A nanobody against a SnoaL-like domain-containing protein

The target is a SnoaL-like domain-containing protein from the Bacteroidota/Chlorobiota group.

Target sequence: MKYFLPILLIFLLLSCSTSEDQLSTEEEVKEKERIVEVLKAYNKAYEKKNFSEMVRYLANDLTFFGSDSGETVKSLSEFKIAIEKQWQEVDSMKYGDMVDVYILMDSKGKIASAIYGVPLQMWSNGKSVNLFLRVARTLKKEGGNWVIASGITGITRTSKSVKDLFEN

Starting nanobody sequence: QVKLQESGGGLVQPGGSLRLSCASSVPLSSIKFMGWYRQAPGKQRELVAGIFNSGVTVYADSVKGRFTISRDDAKNTVFLQMNSLTTEDTAVYYCNARVSRGDRSYDYWGQGTQVTVSS

Folding the sequences together gives this model.
């Protein structure tokens, strides 16, 4: 009698621990849509040079890598310094549409990886540059909201082939 | 007013493949989300695969790695490539389009195409 009761409790606990709150396919659709909306809103806040709005979409313990080797941002305070310096160097900027978006998410909808491409046009002192960015973001859910916890941004070359690297 | 036309269903042996097509009467860029749903006899309709106009995809766990959804904007067509089919995949497959206009979301459905996996 005593030995059966502990075994039954273990099985019940294991059964309870395996009945996790997994997302249905329909719930996954909604969460991926929310992640895309967060990424767009974050980019929009960057266009407006609005740091307080950008922070709404950032985790407190964020980490970002810049496009240059060795550039890292490991806190909100470091991020603020870096982005305000960038804003001083650029008059205005505008994102195009995000393309080639891929989102991988855990079964409970608590953490996600997003990658995408996006055009960025920037203006400074009567000159413009058109960039195409390759972006990777890690997101996590805090208080029911998706926030960006880490990422990297790369700038693509305009070269069309590996062959061009060796000739130029 | 979105009209959806499915094609590509049929009878196939276990382990076989089929490719479903859903042609849209409007440009895919005007459709927020397109999905393939299926309904087996006595079962509720379930989302199998979906694709947003951003390119983001979603798959039911039962089909991950076997099914691939894709779109061809020039043809206004969404495809479902179904590989390694089993009898559990036997169902009517419905194309769905979700269109947002302002605050409202509208769903449009095709008439369905039968997929039968049988030896």
């Amino acid at each position: 009698m005593k030995y059966f009761l502990p075994i039954l409790l273990i099985f019940l606990l294991l059964s309870c621990s395996t009945s996790e709150d997994q997302l249905s396919t329909e719930e996954e659709v909604k969460e991926k849509e929310r992640i895309v909306e967060v990424l767009k809103a974050y980019n929009k806040a960057y266009e407006k040079k609005n740091f307080s709005e950008m922070v709404r979409y950032l985790a407190n313990d964020l980490t970002f890598f810049g496009s240059d080797s060795g550039e890292t941002v490991k806190s909100l305070s470091e991020f603020k310094i870096a982005i305000e310096k960038q804003w001083q160097e650029v008059d205005s900027m505008k994102y195009g549409d995000m393309v080639d978006v891929y989102i991988l998410m855990d079964s409970k909808g608590k953490i996600a990886s997003a990658i995408y491409g996006v055009p960025l046009q920037m203006w400074s002192n009567g000159k413009s540059v058109n960039l195409f960015l390759r972006v990777a973001r890690t997101l996590k859910k805090e208080g029911g909201n998706w926030v960006i916890a880490s990422g990297i941004t790369g700038i693509t070359r305009t070269s069309k082939s590996v062959k061009d690297l060796f000739e130029n | 007013q979105v009209k959806l036309q499915e094609s590509g269903g049929g009878l196939v042996q276990p382990g076989g493949s089929l490719r479903l097509s859903c042609a849209s009467s409007v440009p895919l860029s005007s459709i927020k989300f397109m999905g393939w749903y299926r309904q087996a006899p006595g079962k509720q309709r379930e989302l199998v695969a979906g694709i947003f106009n951003s390119g983001v995809t979603v798959y039911a766990d039962s089909v991950k790695g076997r099914f691939t959804i894709s779109r061809d904007d020039a043809k206004n067509t969404v495809f479902l490539q179904m590989n390694s089919l089993t009898t559990e995949d036997t169902a009517v497959y419905y194309c769905n389009a979700r269109v947002s206009r302002g605050d409202r979301s509208y769903d449009y459905w095709g008439q369905g195409t039968q997929v039968t996996v049988s030896s």

All the structures and binding outcomes described here are computed predictions, not measurements.

1. Changing the binder's lysine 32 to histidine, in CDR1, gives a design that ranks far worse than the starting sequence, which remains the incumbent (the best design so far). Binder Lys32 lies against the target's Glu33 and forms a salt bridge with it. Histidine is shorter and usually uncharged, but the variant cannot be placed reliably on the target, so it is unclear whether charge, shape or an effect on the loop is responsible.

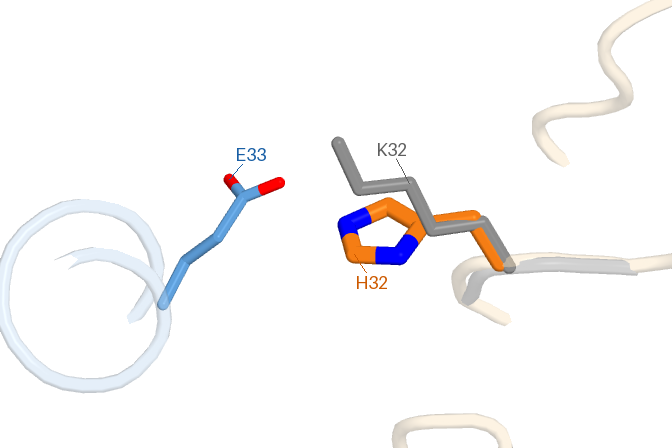
Lysine 32 to histidine, overlaid on the earlier pose, with the old side chain in gray, the new one in orange and target Glu33 in blue. The close-ups each come from a single predicted structure, whose polar contacts are dashed; the text counts only contacts that most of the models share.

2. With valine 56 to glycine, in the binder's CDR2, the design scores far below the incumbent. Val56 nestles against the target's helical Lys32, its loop residue Val101 and its strand residue Ile103. With glycine, no dependable binding arrangement is predicted. Removing the side chain probably leaves this largely nonpolar patch uncovered, and may also loosen the binder's loop.

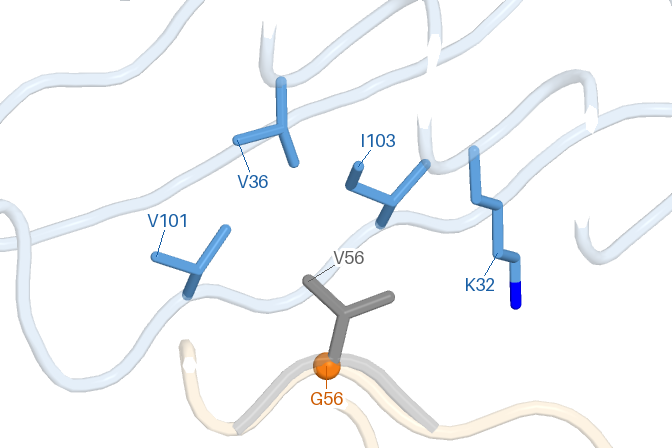
Valine 56 to glycine, overlaid on the earlier pose, with target Lys32, Val36, Val101 and Ile103.

3. Valine 56 to leucine ranks far worse than the incumbent. Leucine is hydrophobic too, yet valine's fit against target Lys32, Val101 and Ile103 gives way to an uncertain complex. Leucine is longer and branches one carbon farther from the backbone, which suggests that this site needs a particular shape as well as a greasy surface.

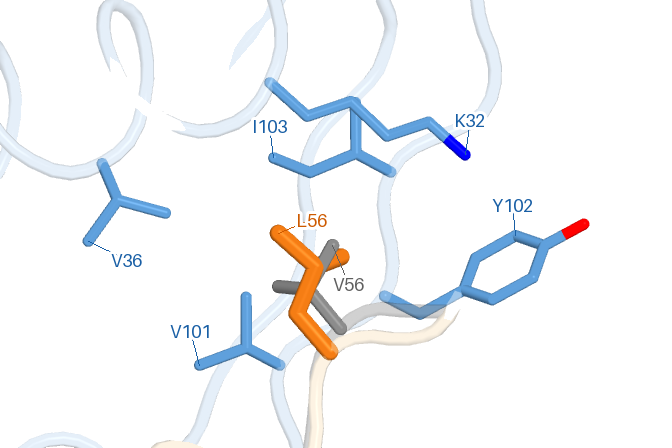
Valine 56 to leucine, with target Lys32, Val36, Val101, Tyr102 and Ile103.

4. Substituting valine 58 to alanine, also in CDR2, puts the design far below the incumbent. Binder Val58 rests on the target's helical Glu28, Val29 and Lys32. Even charged residues such as glutamate and lysine have carbon stems that a valine can lean on. The alanine variant has no trustworthy placement, plausibly because a lone methyl group covers too little of that surface.

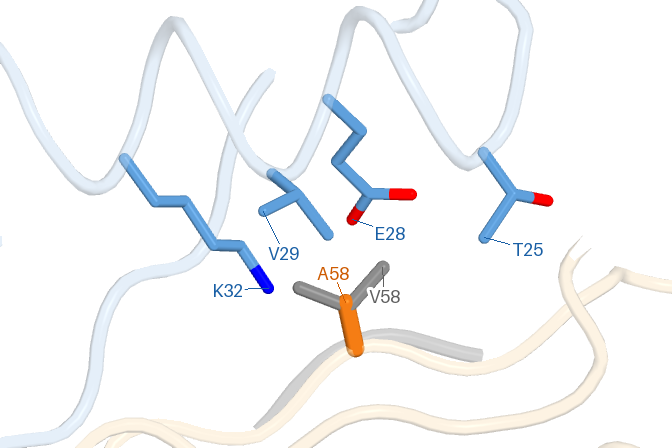
Valine 58 to alanine, with target Thr25, Glu28, Val29 and Lys32.

5. The design carrying valine 58 to serine ranks far worse than the incumbent. Where valine meets target Glu28, Val29 and Lys32, serine offers less bulk and a hydroxyl that is costly to bury without a partner. Lost nonpolar packing is a reasonable explanation, though the modelled complex is too doubtful to show what serine touches.

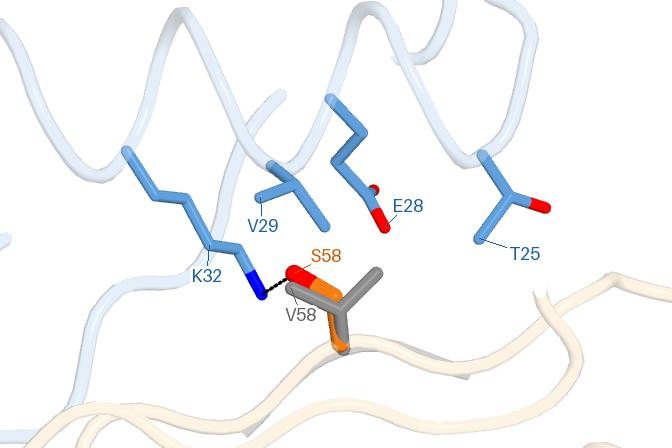
Valine 58 to serine, shown beside target Thr25, Glu28, Val29 and Lys32.

6. In CDR2, threonine 57 to serine scores far below the incumbent. Binder Thr57 makes a backbone hydrogen bond to target Lys32, which serine could in principle also make, yet the variant finds no convincing position on the target. The contacts do not explain this. One possibility is that threonine's branched side chain helps hold the local backbone in shape.

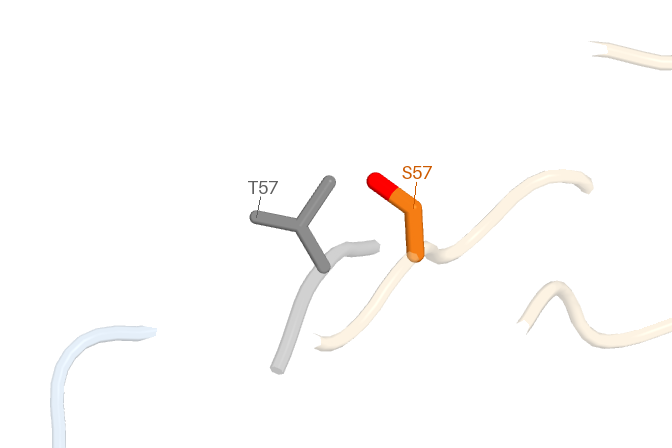
Threonine 57 to serine, with no target residue near enough to draw.

7. Tyrosine 59 to histidine, in CDR2, ranks about level with the incumbent and is not carried forward. Both side chains only graze the target's Thr25 and Glu28. The binder's Ala60 gains a contact with target Thr25, without an evident benefit. At this edge of the interface, one aromatic ring appears able to stand in for another.

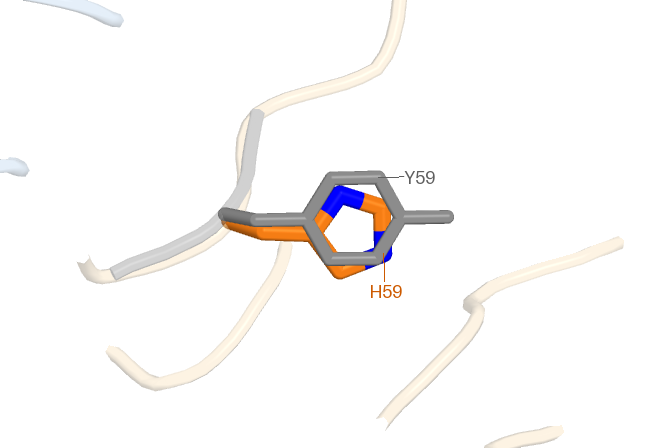
Tyrosine 59 to histidine, with no target residue close enough to appear.

8. When the substitution is phenylalanine 33 to tryptophan, in CDR1, the design ranks far worse than the incumbent. Binder Phe33 lays its ring against target Val29, a natural pairing of nonpolar groups. With tryptophan, the prediction fails to settle on a credible complex. The space may suit a plain phenyl ring and leave little room for anything larger or more polar.

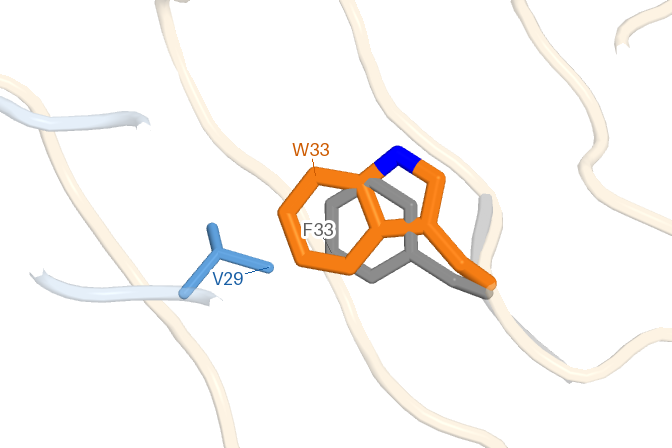
Phenylalanine 33 to tryptophan, overlaid on the earlier pose, with target Val29.

9. Tyrosine 59 to asparagine scores far below the incumbent. Binder Tyr59 merely brushes target Thr25 and Glu28, so its contacts hardly account for the variant having no reliable placement. Since histidine is tolerated here, a flat ring may support the nanobody's own structure in a way that a small amide cannot.

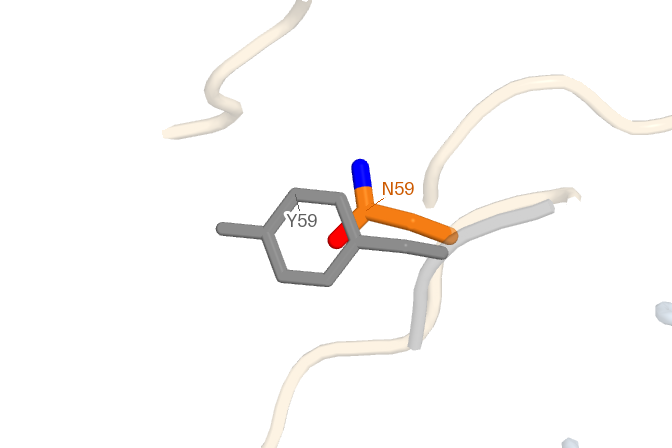
Tyrosine 59 to asparagine, with no target residue within drawing range.

10. Changing phenylalanine 52 to leucine, in CDR2, ranks better, and this design becomes the incumbent. Phe52 sits against target Val29 and Glu33, whereas Leu52 sits against target Lys32 and Glu33. Elsewhere, the binder's framework residue Tyr37 adds packing against target Glu26, and binder Ser54 now meets target Val36. The smaller, more flexible leucine may let neighbouring residues settle more closely on the helical surface. Leu52 is carried forward.

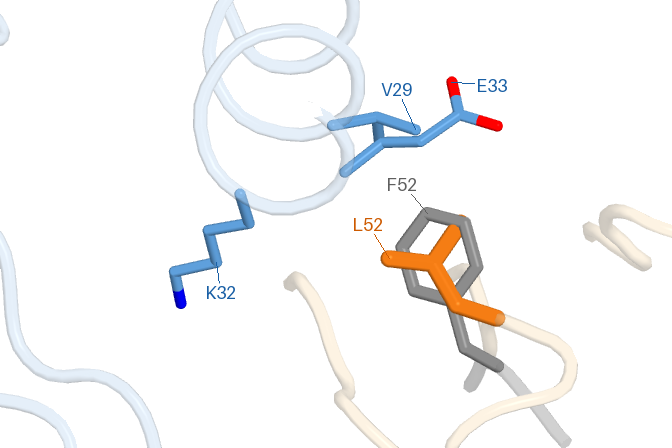
Phenylalanine 52 to leucine, with target Val29, Lys32 and Glu33.

11. On the Leu52 background, valine 56 to threonine scores far below the incumbent. The binder shifts on the target, and valine's close packing against target Lys32, Val101 and Ile103 dwindles to glancing contact. This is an informative comparison, because threonine has nearly valine's shape, with a hydroxyl in place of a methyl. Taken with glycine and leucine, it suggests that position 56 needs both valine's shape and its nonpolar character.

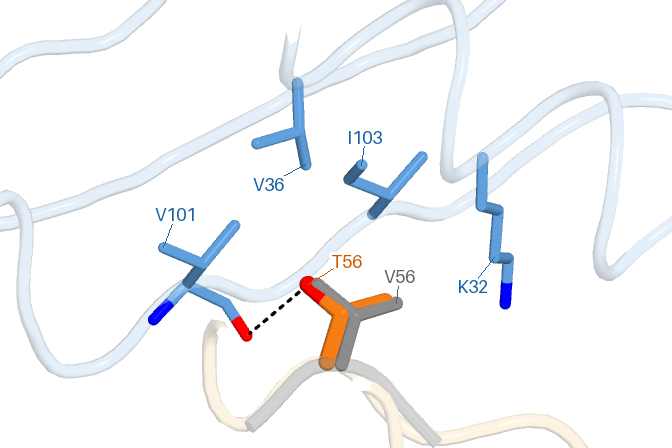
Valine 56 to threonine, with target Lys32, Val36, Val101 and Ile103.

12. The design with threonine 57 to asparagine ranks worse than the incumbent. The backbone hydrogen bond to target Lys32 is present before and after, so the contacts leave the drop unexplained. Asparagine, like serine, lacks threonine's branch at the first side-chain carbon, which fits the idea that this branch steadies the backbone between binder Val56 and Val58.

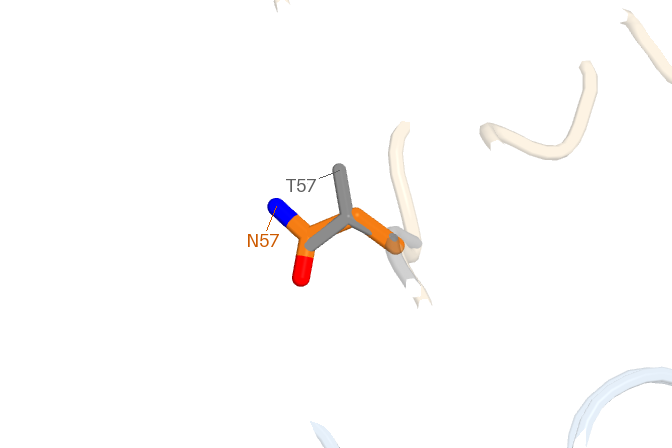
Threonine 57 to asparagine, with no target residue near enough to show.

13. Phenylalanine 33 to tyrosine lands far below the incumbent. Only a hydroxyl is added to the ring that contacts target Val29, yet the binder's position becomes uncertain. As with tryptophan, the likely difficulty is extra bulk or a polar group in a snug, nonpolar spot, and these designs cannot separate the two.

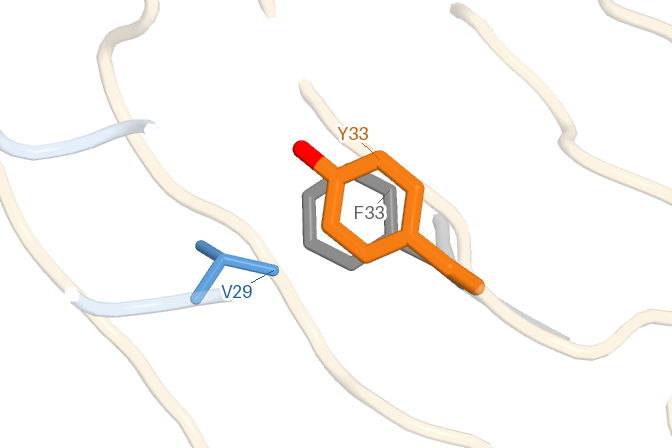
Phenylalanine 33 to tyrosine, shown with target Val29.

14. With valine 58 to phenylalanine, the design ranks far worse than the incumbent. Valine's contacts with target Glu28, Val29 and Lys32 give way to a complex too uncertain to interpret. Alanine and serine suggest that this position can be underfilled; phenylalanine suggests that it can also be overfilled, even by a hydrophobic residue.

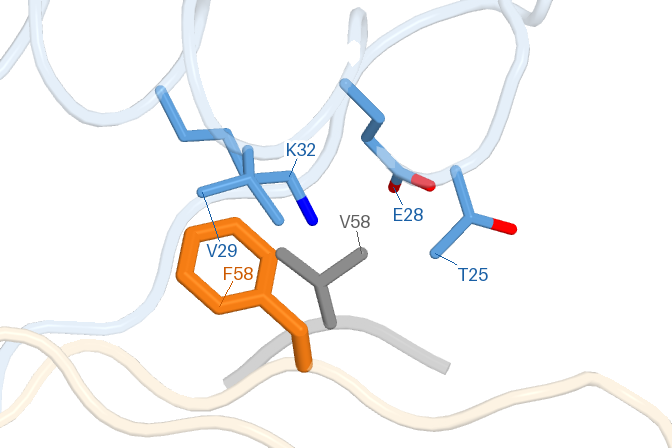
Valine 58 to phenylalanine, with target Thr25, Glu28, Val29 and Lys32.

15. Serine 54 to valine, in CDR2, scores above the incumbent and takes its place, so Val54 is carried forward with Leu52. In the previous incumbent, Ser54 contacts target Val36, while Val54 reaches both Val36 and Val101. A nonpolar side chain spanning these target valines probably suits them better than a hydroxyl does. Meanwhile, the salt bridge from binder Lys32 to target Glu33 disappears. A design can evidently improve without it, which is a reason not to blame the histidine result at position 32 on that bridge alone.

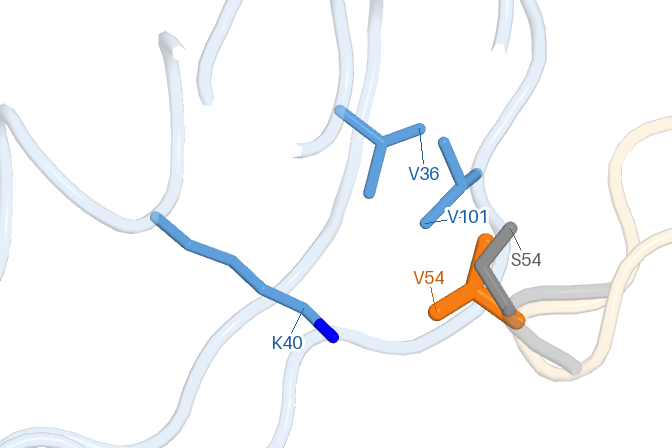
Serine 54 to valine, with target Val36, Lys40 and Val101.

16. Made alongside Leu52 and Val54, valine 58 to tyrosine ranks far worse than the incumbent. Valine fits against target Glu28, Val29 and Lys32, but no well-supported arrangement emerges for tyrosine. The result echoes phenylalanine, and a large ring, with or without a hydroxyl, probably crowds the target's helical surface.

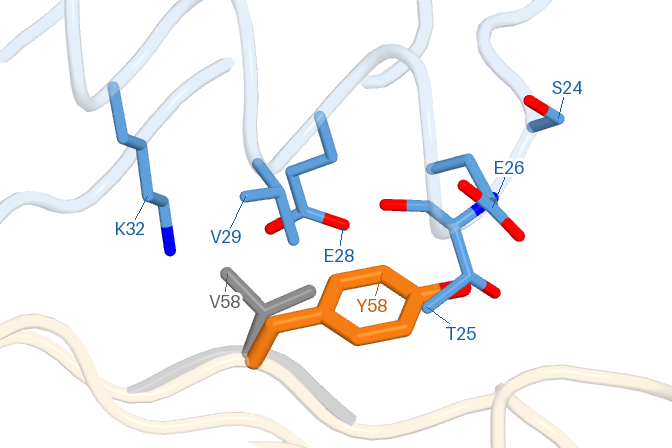
Valine 58 to tyrosine, overlaid on the earlier pose, with target Ser24, Thr25, Glu26, Glu28, Val29 and Lys32.

17. The substitution of valine 58 to lysine scores far below the incumbent. Of valine's partners on the target, Glu28 could attract a lysine and Lys32 could repel it, but the modelled complex is too unreliable to show either. Given the other substitutions here, the simplest inference is that a long, charged chain cannot reproduce valine's compact nonpolar fit.

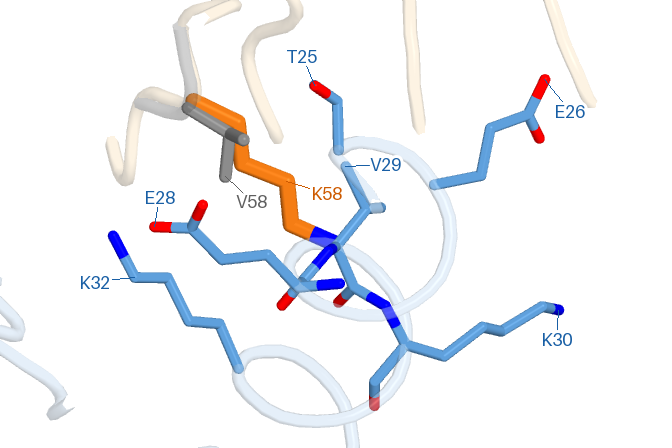
Valine 58 to lysine, overlaid on the earlier pose, with target Thr25, Glu26, Glu28, Val29, Lys30 and Lys32.

The best design overall combines phenylalanine 52 to leucine with serine 54 to valine. It ranks far better than the starting nanobody, and its interface is predicted with moderate confidence.

Final sequence: QVKLQESGGGLVQPGGSLRLSCASSVPLSSIKFMGWYRQAPGKQRELVAGILNVGVTVYADSVKGRFTISRDDAKNTVFLQMNSLTTEDTAVYYCNARVSRGDRSYDYWGQGTQVTVSS

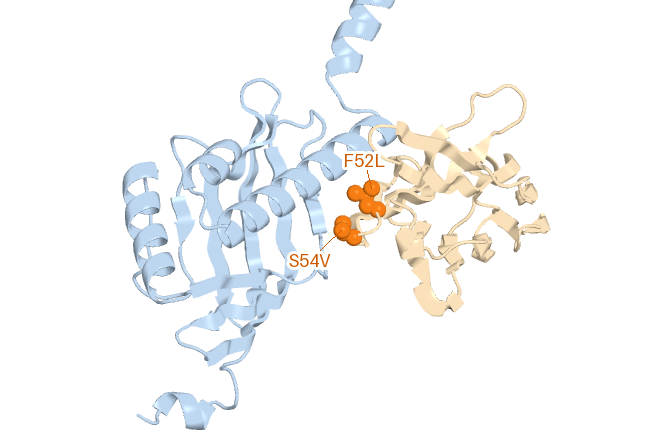
The whole final complex, with the target in pale blue, the binder in pale orange and the side chains that differ from the start as orange spheres.

Against this target, the predictions favor a binder that covers the helical surface from Thr25 to Val36, together with nearby Val101 and Ile103, using closely fitted nonpolar side chains. CDR2 supplies most of them. The preferred binder residues are leucine at 52, against target Lys32 and Glu33; valine at 54, against target Val36 and Val101; valine at 56, against target Lys32, Val101 and Ile103; and valine at 58, against target Glu28, Val29 and Lys32. In CDR1, phenylalanine at 33 is favored for covering target Val29.

Around this core, the predictions prefer threonine at binder position 57, which makes a backbone hydrogen bond to target Lys32, and accept either tyrosine or histidine at 59. In the final model, target Glu26 receives a hydrogen bond and packing from binder Tyr37 and a salt bridge from Arg98 in CDR3, while the binder's framework Leu47 lies against target Thr25 and Glu26. No substitution tests Tyr37, Leu47 or Arg98, so their importance is unknown.

For predicted binding, the changes to avoid in the binder are shrinking, enlarging or adding polarity to Val56 or Val58, placing a larger or more polar ring at 33, and introducing histidine at 32, serine or asparagine at 57, or asparagine at 59. Although the target's helical face is rich in charged residues, the modelled gains come from modestly sized aliphatic side chains that match its shape.